# Minibinder design review: an L,D-TPase catalytic domain

The target was an L,D-TPase catalytic domain-containing protein from Pseudomonadota.

Target sequence: MRWILTGLFLLLVFPLPSRAAQDVWILIDTSEHRLSVMRKDKVLLTFDNVAIGRYGASRSRMRGDNQTPLGSFQISWVKQHDRFYRFYGINYPNREVADLALSEGRISRQVWENIMNAIESTGLSPQDTSLGGYIGIHGIGKGDQAVHSRFNWTNGCVALTNVQIDQLNPWVKLGTRVVIR

Starting binder: MRIKLSAKEAIALLKALGLPLKGDLSKFTKADVVLKDGYILVTFSNDDDGDNDGNMKLQYYKI

This is the structural model for those sequences.
């Protein structure tokens, strides 16, 4: 009896990202209160009745002014279990936000250097500067849907209903581009 | 219409309007009052809470 030692090829099957997450980005239109999942210039799906910061949106928001930051960001952290149901954090403040804030005299060069050094060394921006932080896309959790439908109510995050954020979840991963305009 | 009040002033306003207070509001220092389309939203917060949405409490009324 010849024992044929067949070499065991263990194909390491890494889970591929779902087709839903491939090459997509998120567009948030703050004036229309709308979030769209995009592929290139094509709209794949759209959510209406999006709530933003209770004082609107700005390119020059500061900690505590209750404005949603305008700009181009990336998803940098995810909480699938949160007080607001799900939370997708963006990399705010990023380099572009810090550059603008320095050029407008809203932060010192020292604060700007601290932000740049943190991004370079850890890949994460500090969340505790005068620019604020903890900005992302989240649900309403146990919040009142009537409030959500009538008011911008956040401190700067973009809020969806819990149903909407479940529908968004398959499209989102770390590094997903988020444009807030 | 939007008005910034102290938390104590906002509580007094709600009581004067006969509107029920929900939950414990004693820890808050300030409030935002928004009147829109016959509804009132009162947002209670503190001066140094930062940007975390979990640090505020909302009171909602139809008038």
């Amino acid at each position: 009896m010849r024992w044929i030692l067949t070499g065991l090829f263990l194909l390491l099957v890494f889970p591929l990202p779902s087709r839903a997450a491939q090459d997509v980005w998120i567009l948030i239109d703050t004036s229309e209160h709308r979030l769209s999942v995009m592929r290139k210039d094509k709209v794949l799906l759209t959510f209406d009745n999006v709530a933003i910061g209770r004082y609107g949106a700005s390119r020059s928001r500061m900690r505590g002014d209750n404005q949603t930051p305008l700009g181009s960001f990336q998803i940098s952290w995810v909480k699938q279990h949160d007080r607001f149901y799900r939370f997708y954090g963006i990399n705010y403040p990023n380099r572009e936000v810090a550059d603008l804030a320095l050029s407008e005299g809203r932060i010192s060069r020292q604060v700007w250097e601290n932000i740049m050094n943190a991004i370079e060394s850890t890949g994460l921006s500090p969340q505790d500067t005068s620019l604020g932080g903890y900005i992302g896309i989240h649900g309403i959790g146990k919040g009142d849907q009537a409030v959500h439908s009538r008011f911008n109510w956040t401190n700067g995050c973009v809020a969806l209903t819990n149903v909407q954020i479940d529908q968004l979840n398959p499209w989102v991963k770390l590094g997903t581009r988020v444009v807030i305009r | 219409m939007r008005i910034k009040l102290s938390a104590k002033e906002a509580i007094a306003l709600l009581k004067a309007l006969g509107l029920p207070l929900k939950g414990d509001l004693s820890k808050f220092t300030k409030a935002d009052v928004v009147l829109k389309d016959g509804y009132i939203l009162v947002t209670f917060s503190n001066d140094d809470d930062g940007d975390n949405d979990g640090n505020m409490k909302l009171q909602y009324y139809k008038i």

All structures and binding outcomes here were computed, not measured.

## D32→L + D51→V + D53→E + Y60→A

This mutant's predicted affinity sank far below that of the parent sequence, the best design so far. On the binder's second strand, L32 lost aspartate's salt bridge to target R54. In its loop, E53 gave up target F84, H138, T154, N155 and C157, while V51 moved in beside F84 and H138. On its fourth strand, A60 kept almost none of tyrosine's contact with the target's A146–R150 helix.

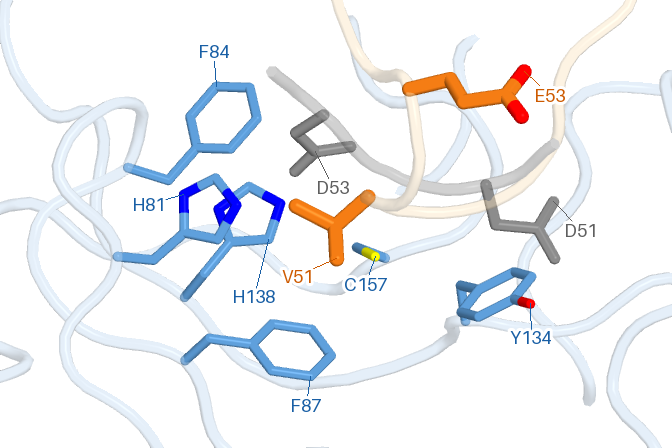
D51→V + D53→E near target F84, Y134 and H138, with the old binder overlaid on the new pose (old side chains gray, new orange, target blue). Dashes in these pictures mark polar contacts in a single prediction; the text goes by what most predictions agree on, which may be fewer bonds.

## Y39→Q + L41→N + N55→Q + M56→Q

These changes sharply reduced predicted binding, and the mutant could not be placed reliably. Binder Y39 and L41, on the third strand, had covered target F151, and loop residue M56 had rested against target W153. Polar amides probably suited those aromatic surfaces poorly. Binder N55 had made no lasting contact.

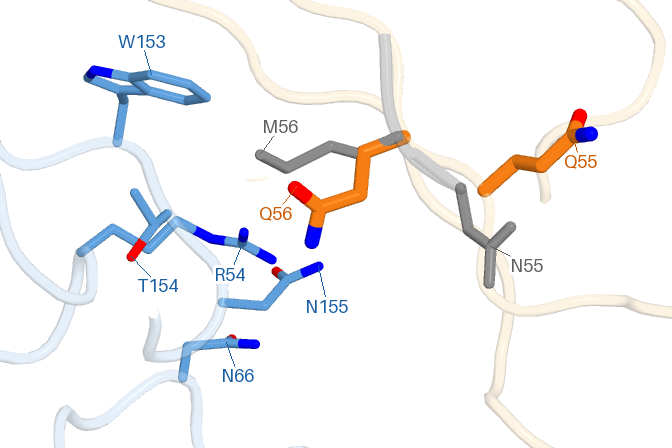
N55→Q + M56→Q, overlaid on the earlier pose near target W153, T154 and N155.

## D32→E + K36→Y + L41→M + D51→S

Under these changes, predicted affinity went down steeply, with no dependable pose to inspect. In the parent sequence, D32 had paired with target R54, K36 had hydrogen-bonded to the backbone of target R150, and L41 had lain against target V147 and F151. Binder D51 had only grazed the target. No single change could be blamed.

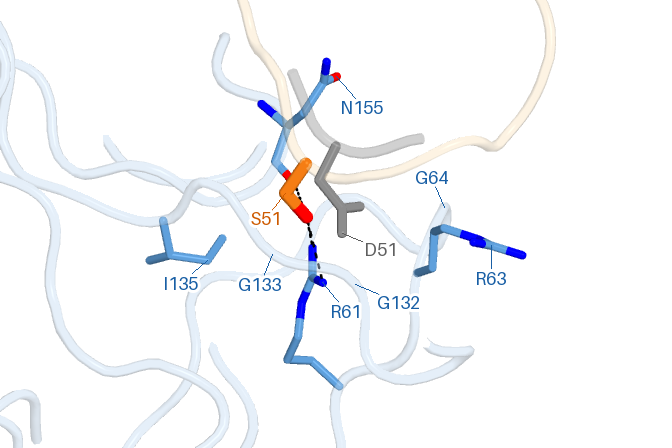
D51→S near target R61, G133 and N155.

## M56→R

My read on M56→R was a probable loss in affinity. The arginine still reached target W153, but lost methionine's contact with T154 and brought a positive charge close to target R54. Repulsion plausibly contributed, suggesting that an uncharged side chain suited this loop position better.

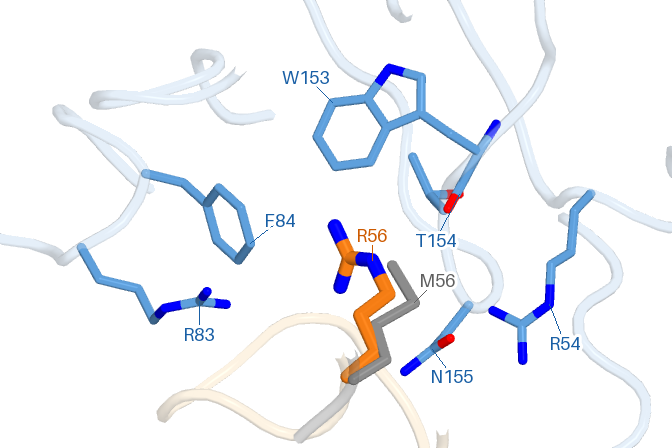
M56→R among target R54, W153 and T154.

## I40→M + L41→P + D53→S + G54→D

For this binder, these changes greatly hindered predicted binding. Binder P41 lost target V147, and proline may have distorted the strand. Binder S53 abandoned the site around target H138, D54 lost glycine's backbone hydrogen bond to target R83, and position 40 stayed out of the interface. Binder K36 and Y60 also lost their hydrogen bonds to target R150.

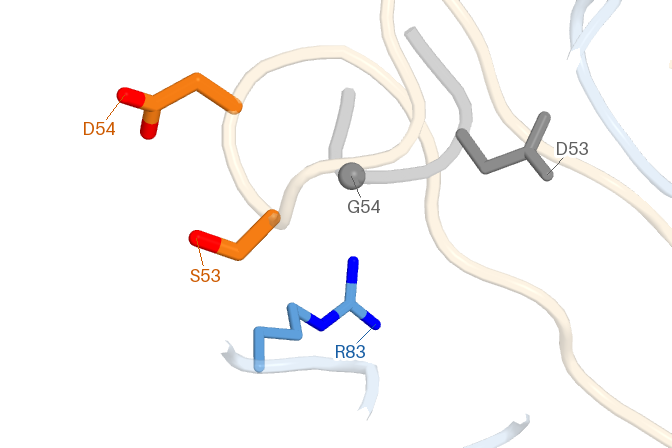
D53→S + G54→D near target R83, with the old binder overlaid on the new pose.

## L41→H

L41→H probably made a much worse binder. Histidine still met target V147 and F151, and although binder Y60 lost touch with target R150, the contacts hardly explained so large a drop. I inferred that this hydrophobic patch tolerated a polar ring poorly, since covering its nitrogens would cost them their hydrogen bonds to water.

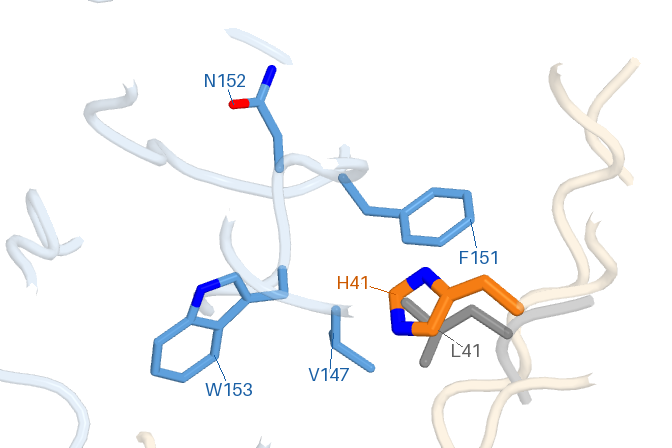
L41→H beside target V147, F151 and W153.

## D32→V + D51→E + D53→Y + M56→Y

This mutant's predicted affinity fell far below the parent sequence's. Binder V32 stayed against target R54 and Y55 but could form neither aspartate's salt bridge nor its hydrogen bond. Binder Y53 left the H138 site and only brushed target R83. New contacts, from binder E51 to target Y134 and from Y56 to target F84 and N155, evidently did not compensate.

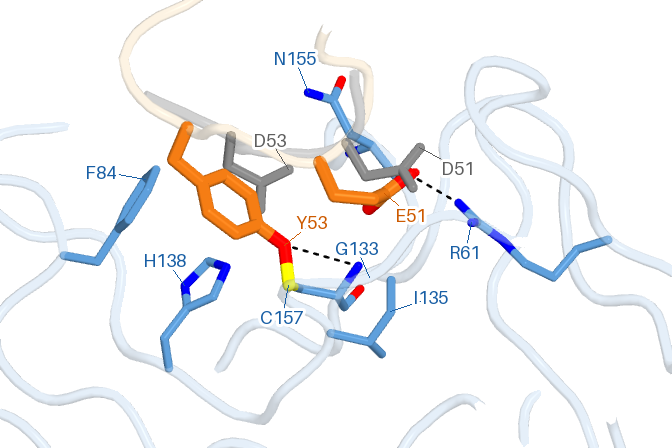
D51→E + D53→Y near target F84, H138 and N155.

## Y60→F

Y60→F improved predicted binding and became the parent sequence. The binder's ring still lay against target A146, V147 and F151, but no longer touched or hydrogen-bonded to R150. That bond was apparently dispensable, and a purely hydrophobic ring may have suited the patch better. Elsewhere, the backbone of binder D48 gained a hydrogen bond to target R63.

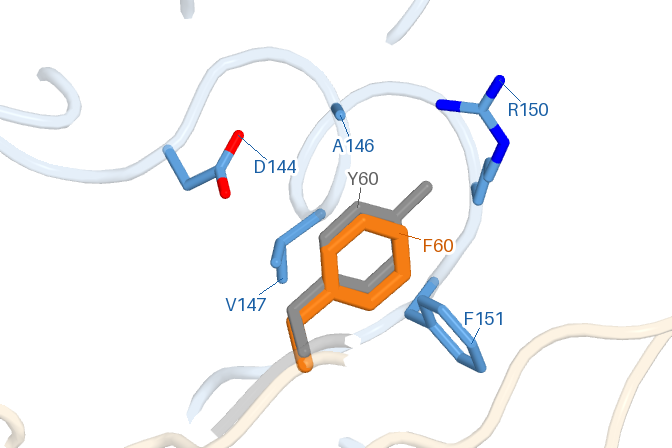
Y60→F beside target A146, V147, R150 and F151.

## G54→D

Under G54→D, predicted affinity held about steady, and the change was not kept. The binder loop retained its hydrogen bond to target R83, which came from the backbone and so needed no particular side chain. The new carboxylate sat near like-charged target D82, possibly offsetting small gains elsewhere in the loop.

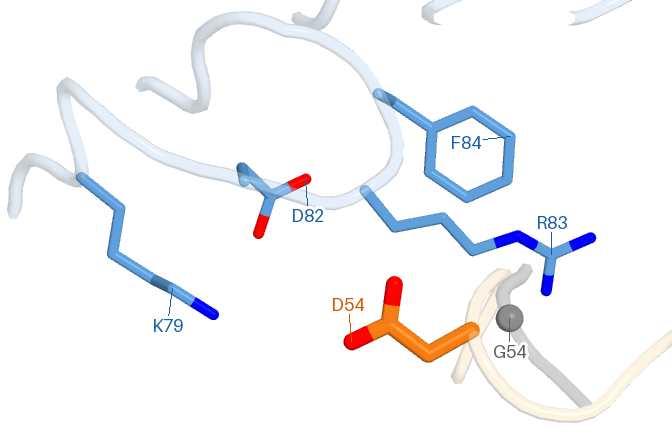
G54→D near target D82 and R83.

## R2→I + V34→I + T43→V + G54→D

I read this mutant as a probable gain in affinity, and it became the parent sequence. On the binder's first strand, I2 removed a positive charge beside target R54 while staying against Y55. Binder I34 reached target R54 as well as F151, V43 kept contact with R54, and D54 added a hydrogen bond to target H81. Since G54→D alone had been neutral, a less repulsive, more hydrophobic setting for target R54 was a plausible explanation, though no strand change was tested alone.

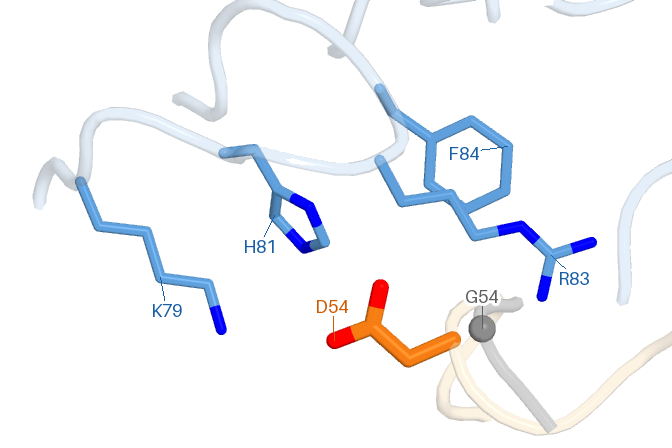
G54→D near target H81 and R83.

## G50→E

For this binder, G50→E was roughly neutral in predicted binding and was not kept. Glycine had made no lasting contact, whereas the glutamate formed a salt bridge with target R63 and touched G64. Binder K30, meanwhile, lost its hydrogen bond to target G64. The cost of ordering a flexible loop may have cancelled the new bridge's benefit.

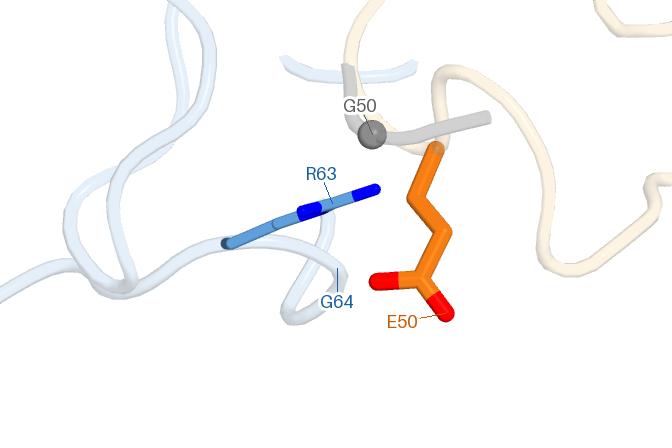
G50→E beside target R63 and G64.

## K36→F + L41→A

This pair probably made a much weaker binder. Both new side chains touched target F151, but F36 lost lysine's hydrogen bond to the backbone of target R150, and A41 no longer reached target V147. Alanine probably left the hydrophobic patch underfilled, even though binder L58 picked up contact with V147.

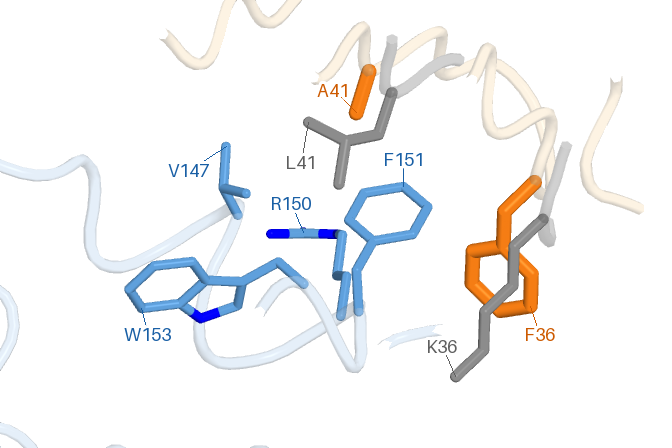
K36→F + L41→A near target V147, R150 and F151.

## D32→I + L41→D + D51→N + M56→L

This mutant's predicted affinity dropped far below the parent sequence's, and its placement was uncertain. In the parent sequence, D51 had formed a salt bridge with target R61 and hydrogen bonds to the backbone of G64 and G133. The changes removed that charge and the one facing target R54, put a carboxylate where leucine had met target V147 and F151, and branched the side chain that had faced target W153. Any of these could have contributed.

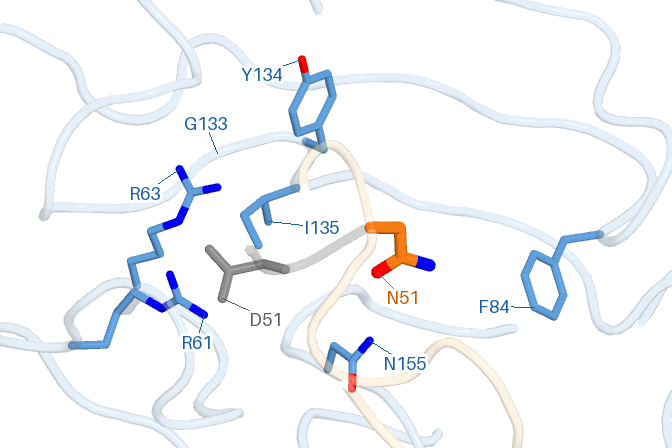
D51→N, overlaid on the earlier pose near target R61, R63 and G133.

## S45→T + D48→Y

These changes improved predicted binding and were carried into the parent sequence. On the binder's third strand, T45 only grazed target R54 and N155, as serine had. In the loop, the backbones of binder Y48 and N55 gained hydrogen bonds to target R63 and N155, respectively. With no clear new side-chain contact, the benefit may have come from a better-settled strand and loop.

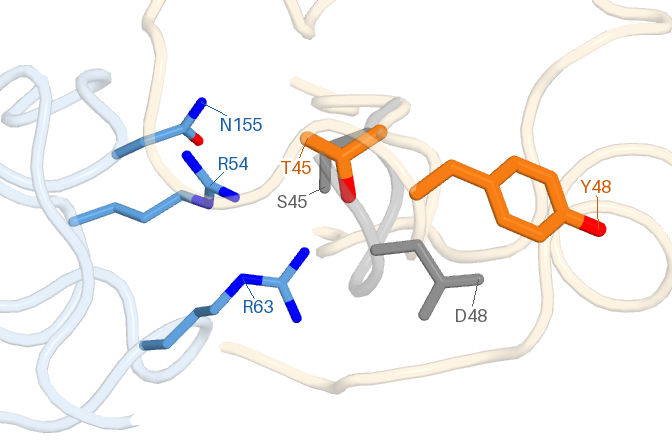
S45→T + D48→Y near target R54, R63 and N155.

## I2→D + D53→S

Under this pair, predicted affinity went down sharply. Binder D2 hydrogen-bonded to target Y55 but lost contact with R54. Binder S53, shorter and uncharged, again left the site formed by target F84, H138, T154, N155 and C157. The loop appeared to shift, with binder D49 taking over D51's salt bridge to target R61.

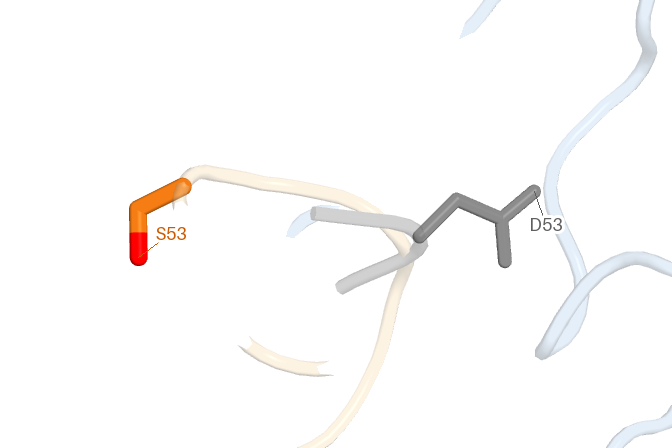
D53→S, with the old binder overlaid on the new pose.

## D53→W + K57→R

My read here was a probable loss in affinity. Binder W53 lay against target R83 instead of occupying the H138 site, for which it was presumably too bulky. On the binder's fourth strand, R57 lost lysine's faint contact with target R83. Binder D49 again replaced D51 at target R61.

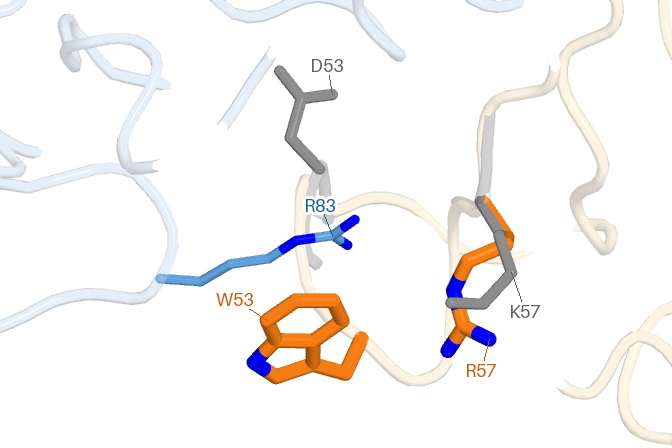
D53→W + K57→R near target R83, with the old binder overlaid on the new pose.

## V43→F + T45→S + N52→D + M56→S

For this binder, these changes badly hindered predicted binding. Binder S56 lost methionine's contacts with target W153 and T154, while F43 and L58 came against W153. Binder D52 preserved asparagine's contacts, and S45 remained marginal. Losing the methionine or crowding position 43 could explain the drop, but neither was isolated.

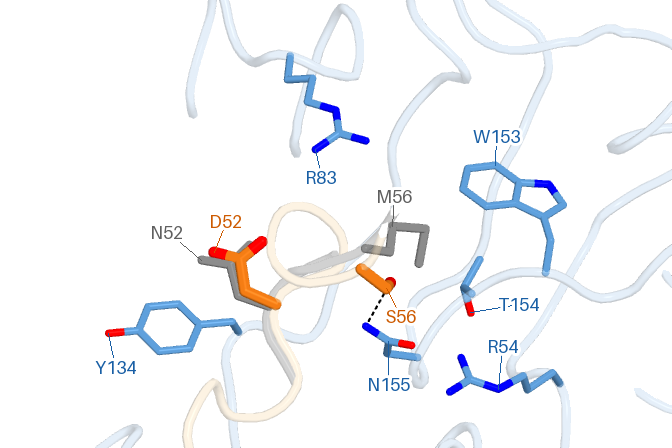
N52→D + M56→S near target Y134, W153, T154 and N155.

## Final design

The best design carried R2→I + V34→I + T43→V + S45→T + D48→Y + G54→D + Y60→F. It was predicted to bind far better than the starting binder, with a confidently modelled interface.

Final sequence: MIIKLSAKEAIALLKALGLPLKGDLSKFTKADVILKDGYILVVFTNDYDGDNDDNMKLQFYKI

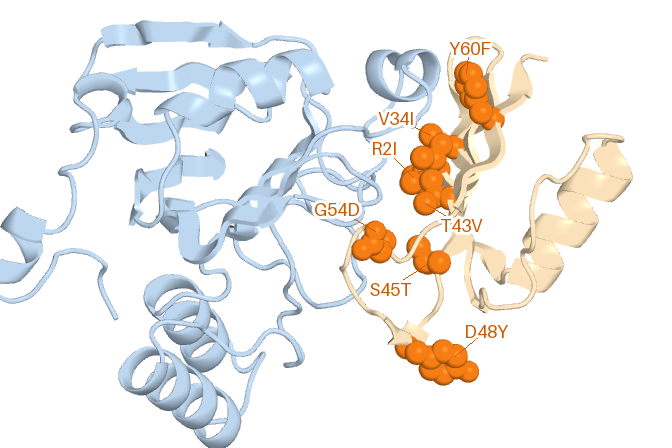
The final complex, with the target pale blue, the binder pale orange and the changed side chains as orange spheres.

## What the predictions favored

The predictions favored hydrophobic cover for target A146, V147 and F151, supplied by binder L41 and F60 with I34 alongside. Single changes gave the clearest evidence: leucine outperformed histidine at 41, and phenylalanine outperformed tyrosine at 60. Binder K36 and Y39 flanked this patch and hydrogen-bonded to target R150.

Around target R54 and Y55, they favored binder D32 for its salt bridge and hydrogen bond, surrounded by the aliphatic I2, I34 and V43.

In the binder loop, they favored D53 reaching target H138 and N155, D51 pairing with target R61, and the uncharged M56 against target W153 and T154. Every replacement at 53 lost that site, although positions 32, 51 and 53 were never changed alone. Binder positions 50 and 54 each tolerated an acidic residue, and the T45 and Y48 pair was favored for less certain reasons.

The predictions argued against polar or undersized residues at binder position 41, added positive charge near target R54, and giving up the aspartate at binder position 53.